The target was a bacterial YdhG-like domain-containing protein, possibly just one domain of it. Its binding site was a mostly helical surface with an adjoining loop.

Target sequence: MAAPKTQQTDEDPQALIDGIGDERKRDDADRLLRLMAEATGEPPKRWGPTMIGFGSFHYRYASGHEGDTMKVGFAPRKTALTLYGLQGHARSAELLSGLGKHTLGKGCVYIKRLDDVDTDVLRELIAHAHAEAEGSLDSHA

Starting nanobody (VHH), numbered sequentially along the chain: QLQLVESGGGLVQAGGSMRLSCAASRNKKLLYMGWHRQAPGKQRELVAKIKLKNTDYADSVKGRFTISRDNTKNTVYLQMNSLKVEDTAVYYCAARDIFTMEDYWGQGTQVTVSS

This is the structural model for those sequences.
Amino acid sequence: MAAPKTQQTDEDPQALIDGIGDERKRDDADRLLRLMAEATGEPPKRWGPTMIGFGSFHYRYASGHEGDTMKVGFAPRKTALTLYGLQGHARSAELLSGLGKHTLGKGCVYIKRLDDVDTDVLRELIAHAHAEAEGSLDSHA
Amino acid sequence: QLQLVESGGGLVQAGGSMRLSCAASRNKKLLYMGWHRQAPGKQRELVAKIKLKNTDYADSVKGRFTISRDNTKNTVYLQMNSLKVEDTAVYYCAARDIFTMEDYWGQGTQVTVSS
Repeated sequence: MAAPKTQQTDEDPQALIDGIGDERKRDDADRLLRLMAEATGEPPKRWGPTMIGFGSFHYRYASGHEGDTMKVGFAPRKTALTLYGLQGHARSAELLSGLGKHTLGKGCVYIKRLDDVDTDVLRELIAHAHAEAEGSLDSHA
Repeated sequence: QLQLVESGGGLVQAGGSMRLSCAASRNKKLLYMGWHRQAPGKQRELVAKIKLKNTDYADSVKGRFTISRDNTKNTVYLQMNSLKVEDTAVYYCAARDIFTMEDYWGQGTQVTVSS
């Protein structure tokens, strides 16, 4: 098994969204891209083959292992939107409790349809996670 | 290159109405579009801005001006009602490219409100 470190690339984020065949899923991905850009003030960037990220920071662990990662982002998947970076911050649990229909994975949030969530709460959750990304890492380093 | 083309300006009597429009390149996804204005000898000021869900208005135009967007194209409109002489200015369309975060401006359209 190879588990390569996911890298930011110069590939077009819109091309990933345009490649979604299902119109509803494509529209949701487009809306989430716009919402994350609005909430963070960051341009969308491609990370690996499937992800779109907003903001980045450099990490360095005590072991000497280091790299760059996104602050928040998402991947449009077959069954749901997978949202990254939204858990583990001071207000994450509070904001998730008011979000609406979702499920949680390890470090990610799954949303099947954006119409199932409160987009004002989602915006605040994204903005909070973006603001806390570097601070949260520092507290665990 | 993103280009913004304004239309709809001109001369109108106080109390009247006018609608401005601004068309942008359909090849660009925009974070927001909006209108600014600059009266003679004054600084350029925000008039109205439309984003994904929200609109923002300058206090001086709230209740009188309405910004709207054509969802099928990158076109924004400014409906200006109950116009006042102090609304006289060059009105500029502005937009921000979502992928670069660069701001783009139109050439402006003159609105003149006579008493």

Initially, the nanobody's CDR1 met target Gln14, Asp30, Arg34, Ala37 and Glu38. CDR2 lay against target Arg34, Leu35 and Glu38, while CDR3 reached from that helix to Pro13, Gln14 and the Gly41–Pro44 loop. Every structure and effect on binding described here was computed, not measured.

## Candidate 1

Changing leucine 31 to threonine in CDR1 sent computed binding far down. Leucine had rested against target Ala37 and Glu38, and the variant could not be placed reliably. The shorter, more polar threonine probably covered that patch poorly.

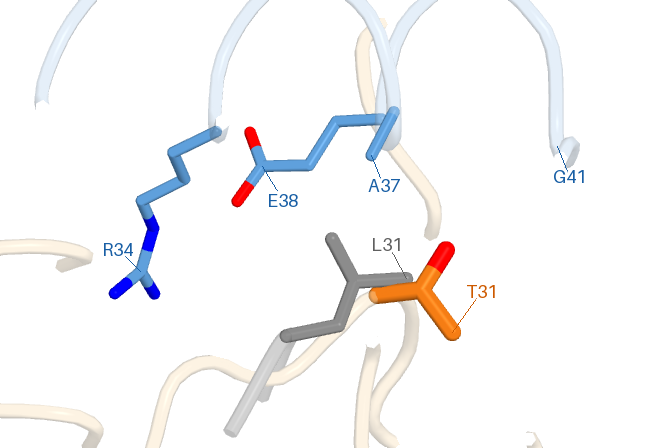
Leucine 31 to threonine, with the old side chain gray, the new one orange, and target Arg34, Ala37, Glu38 and Gly41 blue. Dashes in these pictures mark polar contacts in a single prediction; only those that persist from model to model count as bonds in the text.

## Candidate 2

In CDR3, isoleucine 98 to tryptophan was expected to reduce affinity greatly. Isoleucine had nestled against target Leu33, Arg34 and Ala37, where an indole may have been too bulky. No dependable binding mode emerged.

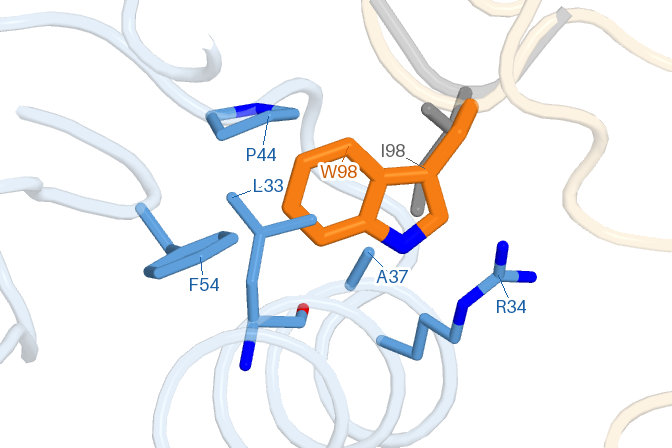
Isoleucine 98 to tryptophan, overlaid on the earlier pose, with target Leu33, Arg34 and Ala37.

## Candidate 3

With lysine 53 to isoleucine in CDR2, computed binding went up, making this the incumbent. Lysine had only grazed target Thr119, Asp120 and Arg123, whereas isoleucine settled against Leu35, Thr119 and Arg123. Better nonpolar packing plausibly helped. Elsewhere, binder Leu30 lost its backbone hydrogen bond to target Arg34, and binder Arg69 no longer sat near that residue's like charge.

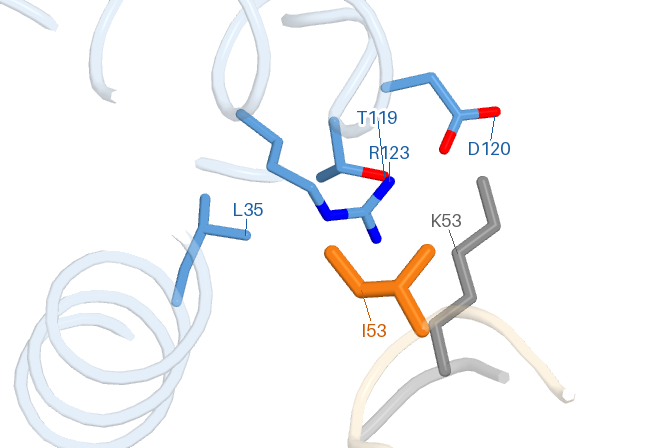
Lysine 53 to isoleucine, with target Leu35, Thr119, Asp120 and Arg123.

## Candidate 4

The leucine 31 to asparagine variant was expected to be a much weaker binder. Its placement was uncertain, but a polar amide was presumably a poor replacement for hydrocarbon against target Ala37 and Glu38.

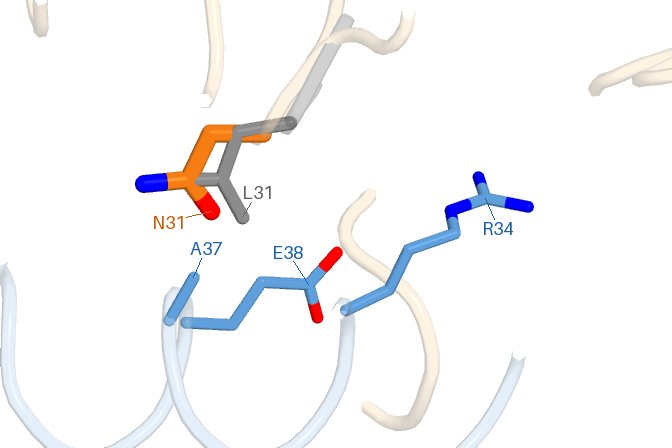
Leucine 31 to asparagine, with target Arg34, Ala37 and Glu38.

## Candidate 5

Computed binding fell sharply on changing lysine 29 to glutamine in CDR1. Lysine had formed a salt bridge with target Asp30, hydrogen-bonded to Gln14 and leaned on Arg34 despite their like charges. The variant had no trustworthy pose, perhaps because neutral glutamine could not keep the salt bridge.

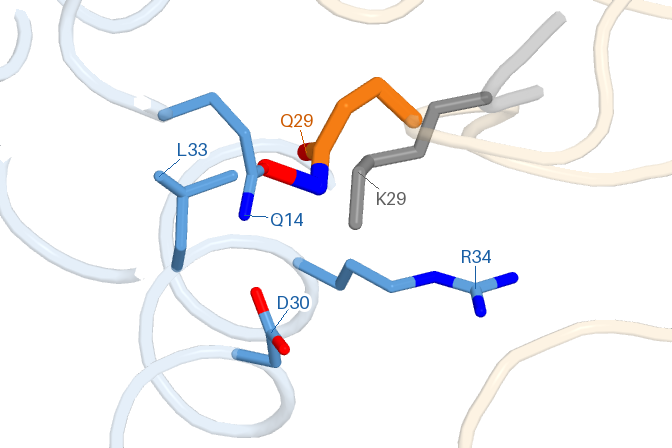
Lysine 29 to glutamine, with target Gln14, Asp30, Leu33 and Arg34.

## Candidate 6

Leucine 31 to isoleucine was expected to reduce affinity severely. The pose became uncertain even though size and hydrophobicity were preserved, suggesting that the fit against target Ala37 and Glu38 depended on where the side chain branched.

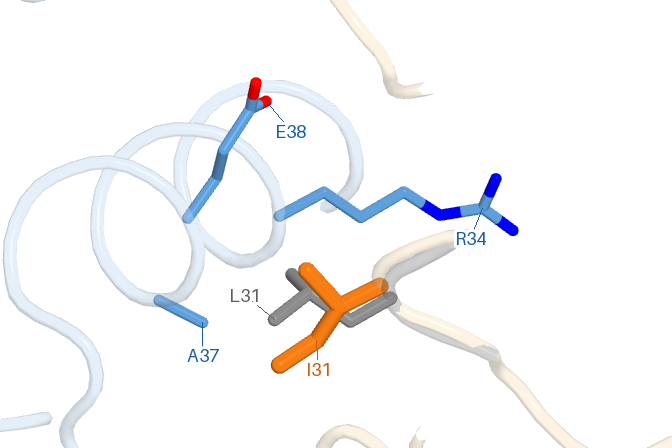
Leucine 31 to isoleucine, with target Arg34, Ala37 and Glu38.

## Candidate 7

Leucine 52 to phenylalanine in CDR2 was expected to enhance affinity greatly, and it joined Ile53 in the incumbent. The ring kept leucine's contacts with target Arg34 and Leu35 and also reached Arg31. Binder residues 52, 53 and 54 gained backbone hydrogen bonds to target Glu38, so the benefit may have come from reseating the loop as well as broader packing. Binder Ile53 traded its packing against target Thr119 for Glu38, and binder Met101 left target Gly41.

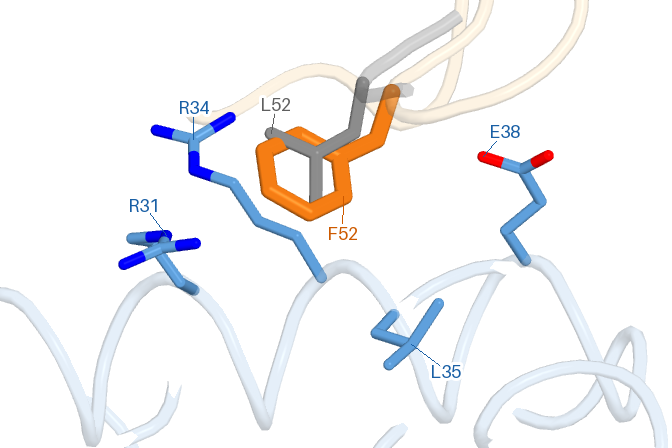
Leucine 52 to phenylalanine, with target Arg31, Arg34, Leu35 and Glu38.

## Candidate 8

Lysine 29 to histidine drove computed binding far down. No convincing complex was modelled. Shorter and mostly neutral, histidine was unlikely to reproduce lysine's salt bridge to target Asp30 or its packing along Arg34.

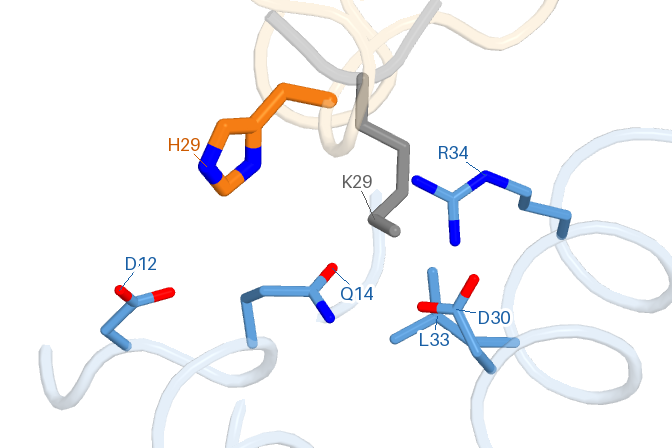
Lysine 29 to histidine, with target Gln14, Asp30 and Arg34.

## Candidate 9

Leucine 31 to asparagine, now alongside binder Phe52, was again expected to give a much weaker binder. The pose was unresolved, and the improved CDR2 apparently could not make up for removing leucine from target Ala37 and Glu38.

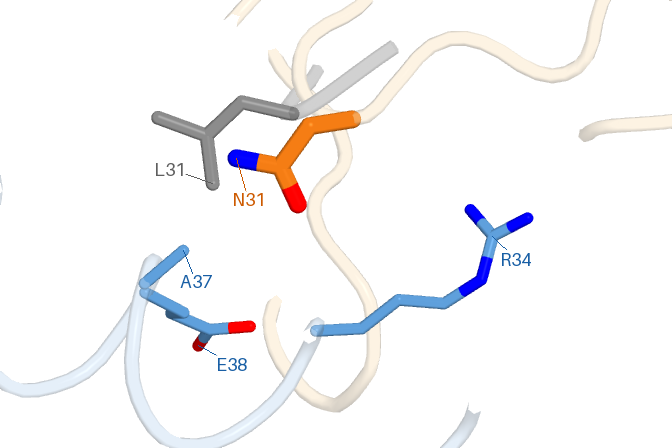
Leucine 31 to asparagine, overlaid on the earlier pose, with target Arg34, Ala37 and Glu38.

## Candidate 10

Computed binding dropped steeply with leucine 31 to histidine. The variant lacked a reliable pose, and a flat, polar ring probably could not mimic leucine's fit against target Ala37 and Glu38.

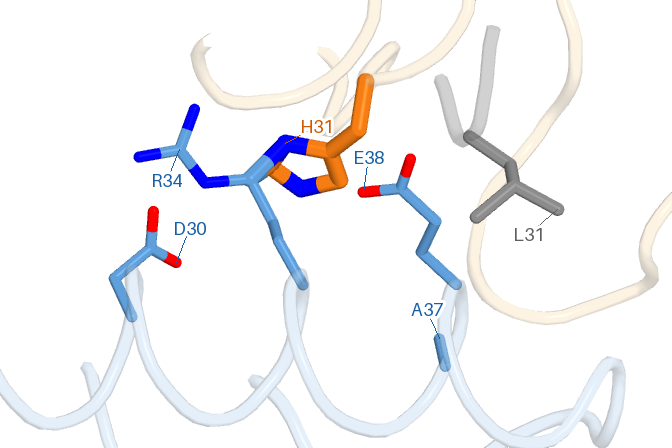
Leucine 31 to histidine, with target Asp30, Arg34, Ala37 and Glu38.

## Candidate 11

The CDR2 substitution asparagine 54 to threonine was expected to make a stronger binder, and the incumbent now carried it with Phe52 and Ile53. Asparagine had offered a backbone hydrogen bond to target Glu38. Threonine also hydrogen-bonded there while packing against Glu38 and Arg123, which may explain the gain. Binder Ile53 shifted its packing from target Glu38 back to Thr119.

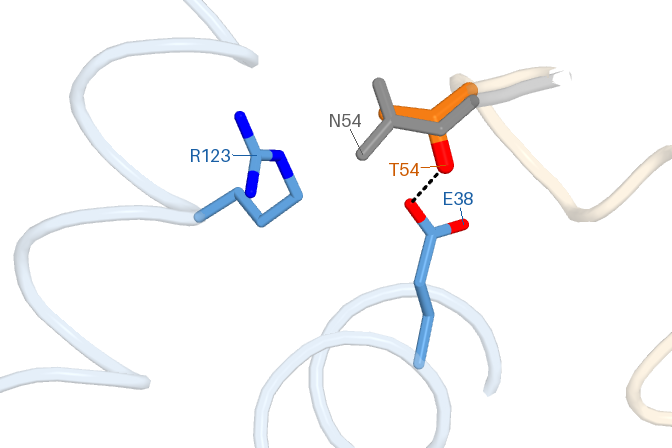
Asparagine 54 to threonine, with target Glu38 and Arg123.

## Candidate 12

With threonine 54 to arginine, computed binding went down. A backbone hydrogen bond still linked this position to target Glu38, but the packing there disappeared. The new positive charge lay against target Arg123, probably adding repulsion, and binder Ile53 lost touch with target Thr119.

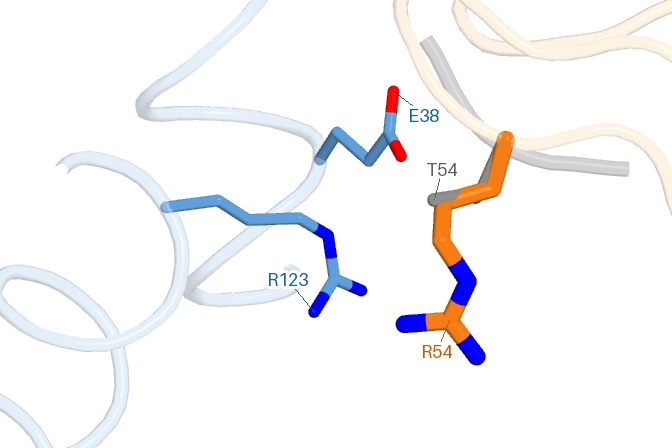
Threonine 54 to arginine, with target Glu38 and Arg123.

## Candidate 13

Phenylalanine 52 to tryptophan was expected to reduce affinity sharply. Tryptophan retained the contacts with target Arg31 and Arg34 and the backbone bond to Glu38, but lost Leu35. Binder Ile53 also moved from target Thr119 to Glu38. The larger ring seemingly could not settle onto the hydrophobic part of the helix.

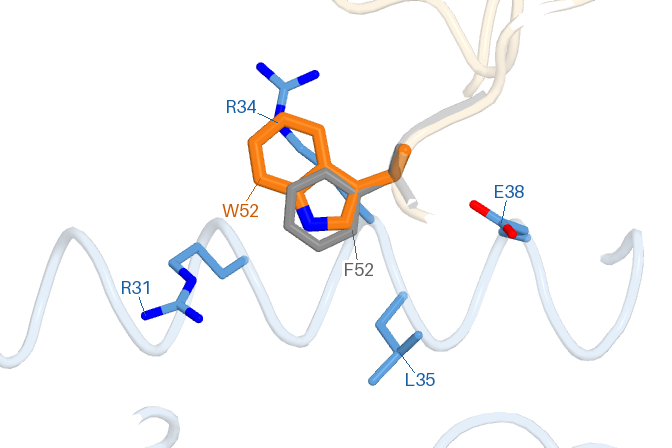
Phenylalanine 52 to tryptophan, with target Arg31, Arg34, Leu35 and Glu38.

## Candidate 14

Changing isoleucine 98 to phenylalanine lowered computed binding greatly. The incumbent's isoleucine sat against target Arg34 and Ala37, whereas the variant could not be positioned with confidence. As with tryptophan, an aromatic ring may not have fitted.

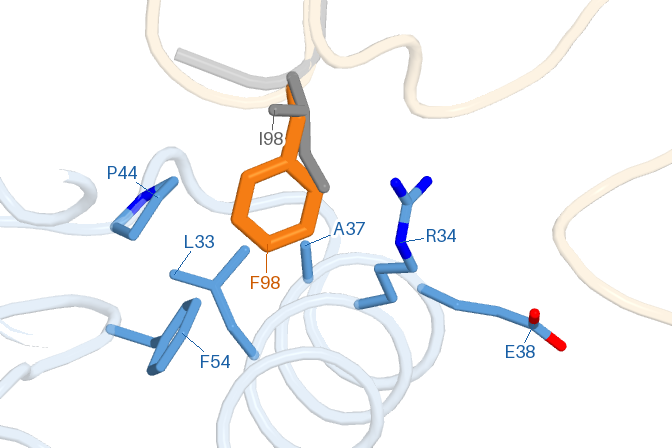
Isoleucine 98 to phenylalanine, overlaid on the earlier pose, with target Leu33, Arg34 and Ala37.

## Candidate 15

Leucine 30 to phenylalanine in CDR1 left computed binding about the same, so the incumbent stayed. Both residues merely brushed target Arg34, which probably explained the tolerance, although binder Leu31 lost its contact with target Glu38.

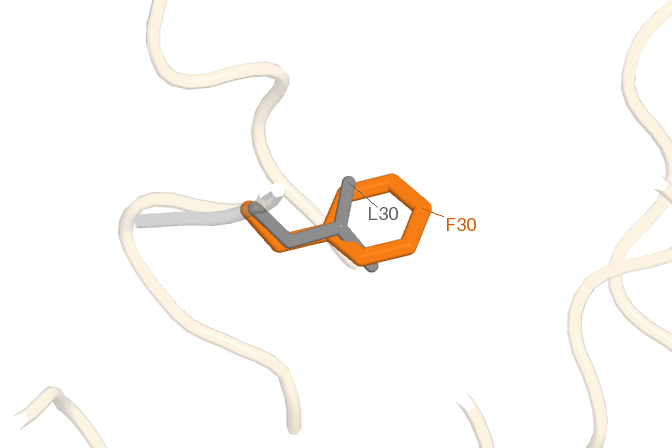
Leucine 30 to phenylalanine, with no target residue close enough to draw.

## Candidate 16

The CDR3 variant phenylalanine 99 to leucine was expected to be a far weaker binder. The ring had lain against target Pro13, Gln14 and Pro44, while leucine only skimmed Gln14, Pro43 and Pro44. Aromatic faces pack well on prolines, and leucine likely lacked the necessary breadth.

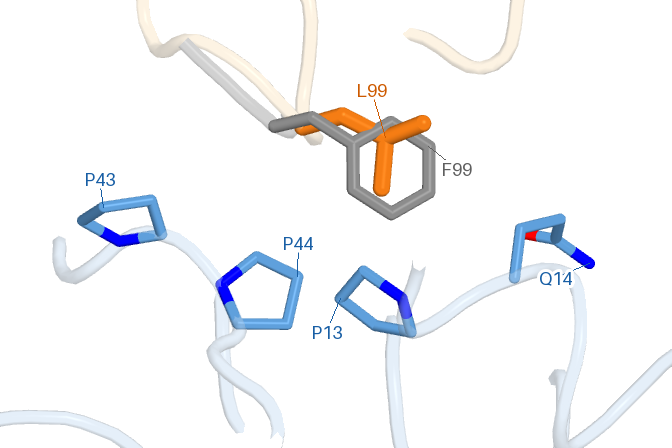
Phenylalanine 99 to leucine, with target Pro13, Gln14, Pro43 and Pro44.

## Candidate 17

Methionine 101 to arginine in CDR3 brought a large fall in computed binding. Methionine had rested on target Glu42 and Pro43, and the variant had no credible pose. Despite the nearby glutamate, this spot seemed to favor nonpolar packing over an opposite charge.

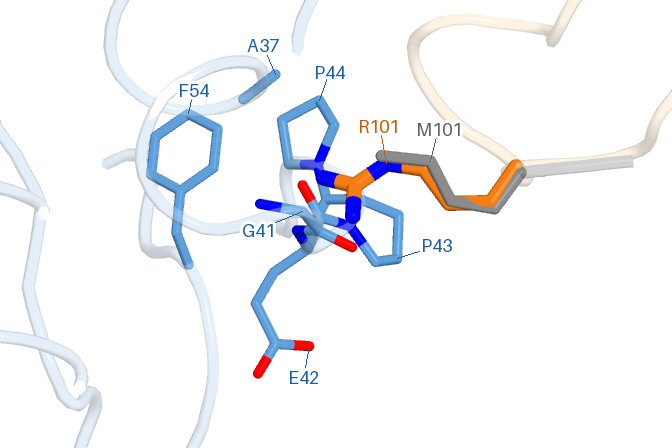
Methionine 101 to arginine, overlaid on the earlier pose, with target Gly41, Glu42, Pro43 and Pro44.

## Candidate 18

Lysine 29 to glutamate was expected to reduce affinity greatly. Glutamate made no lasting contact, giving up lysine's interactions with target Gln14, Asp30 and Arg34. Binder Met101 regained target Gly41, while binder Ile53 lost target Thr119. Together with the glutamine and histidine results, this suggested that pairing with Asp30 mattered more than relieving repulsion from Arg34.

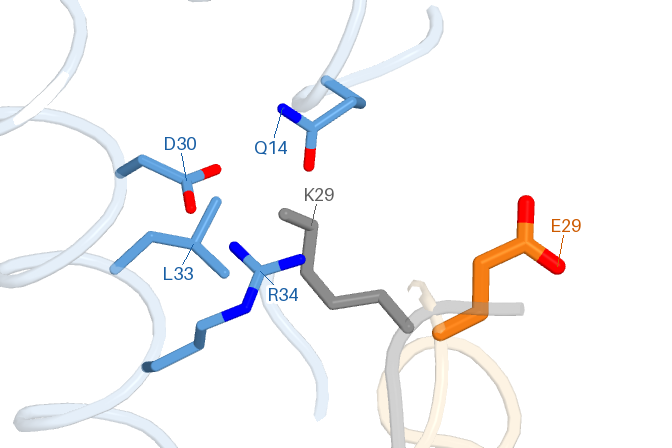
Lysine 29 to glutamate, with target Gln14, Asp30, Leu33 and Arg34.

## The final design and what the predictions favored

Candidate 11 was the best overall, combining leucine 52 to phenylalanine, lysine 53 to isoleucine and asparagine 54 to threonine. Its interface was confidently modelled, and it was expected to be a much stronger binder than the starting nanobody.

Final sequence: QLQLVESGGGLVQAGGSMRLSCAASRNKKLLYMGWHRQAPGKQRELVAKIKFITTDYADSVKGRFTISRDNTKNTVYLQMNSLKVEDTAVYYCAARDIFTMEDYWGQGTQVTVSS

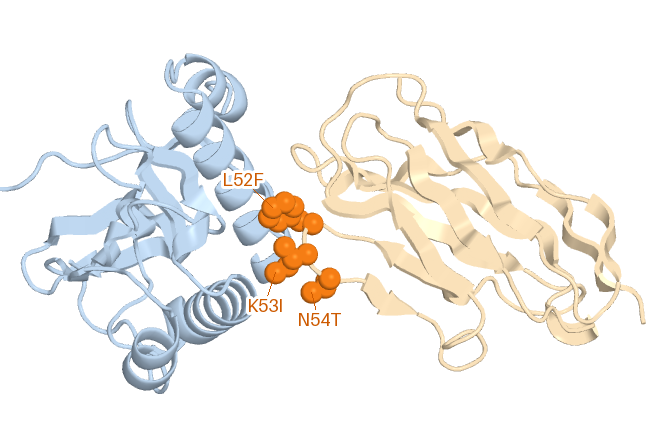
The final complex, with the target pale blue, the binder pale orange and the substituted side chains as orange spheres.

The predictions favored close packing along the target's Asp30–Glu38 helix, supported by polar contacts. All the gains came in CDR2: phenylalanine at 52 spanning target Arg31, Arg34 and Leu35, an aliphatic side chain at 53 against Leu35, Thr119 and Arg123, and a compact, neutral one at 54. Each also hydrogen-bonded to target Glu38, against which the untested binder Lys51 packed.

Elsewhere, they favored keeping the binder's positive Lys29 for target Asp30, its aliphatic Leu31 and Ile98 around target Ala37, its aromatic Phe99 against target Pro13 and Pro44, and its nonpolar Met101 on the target loop. Binder position 30 tolerated phenylalanine without benefit. The changes to avoid were loss of positive charge at 29, polarity or altered branching at 31, tryptophan at 52, aromatics at 98, loss of the ring at 99, and arginine at 54 or 101.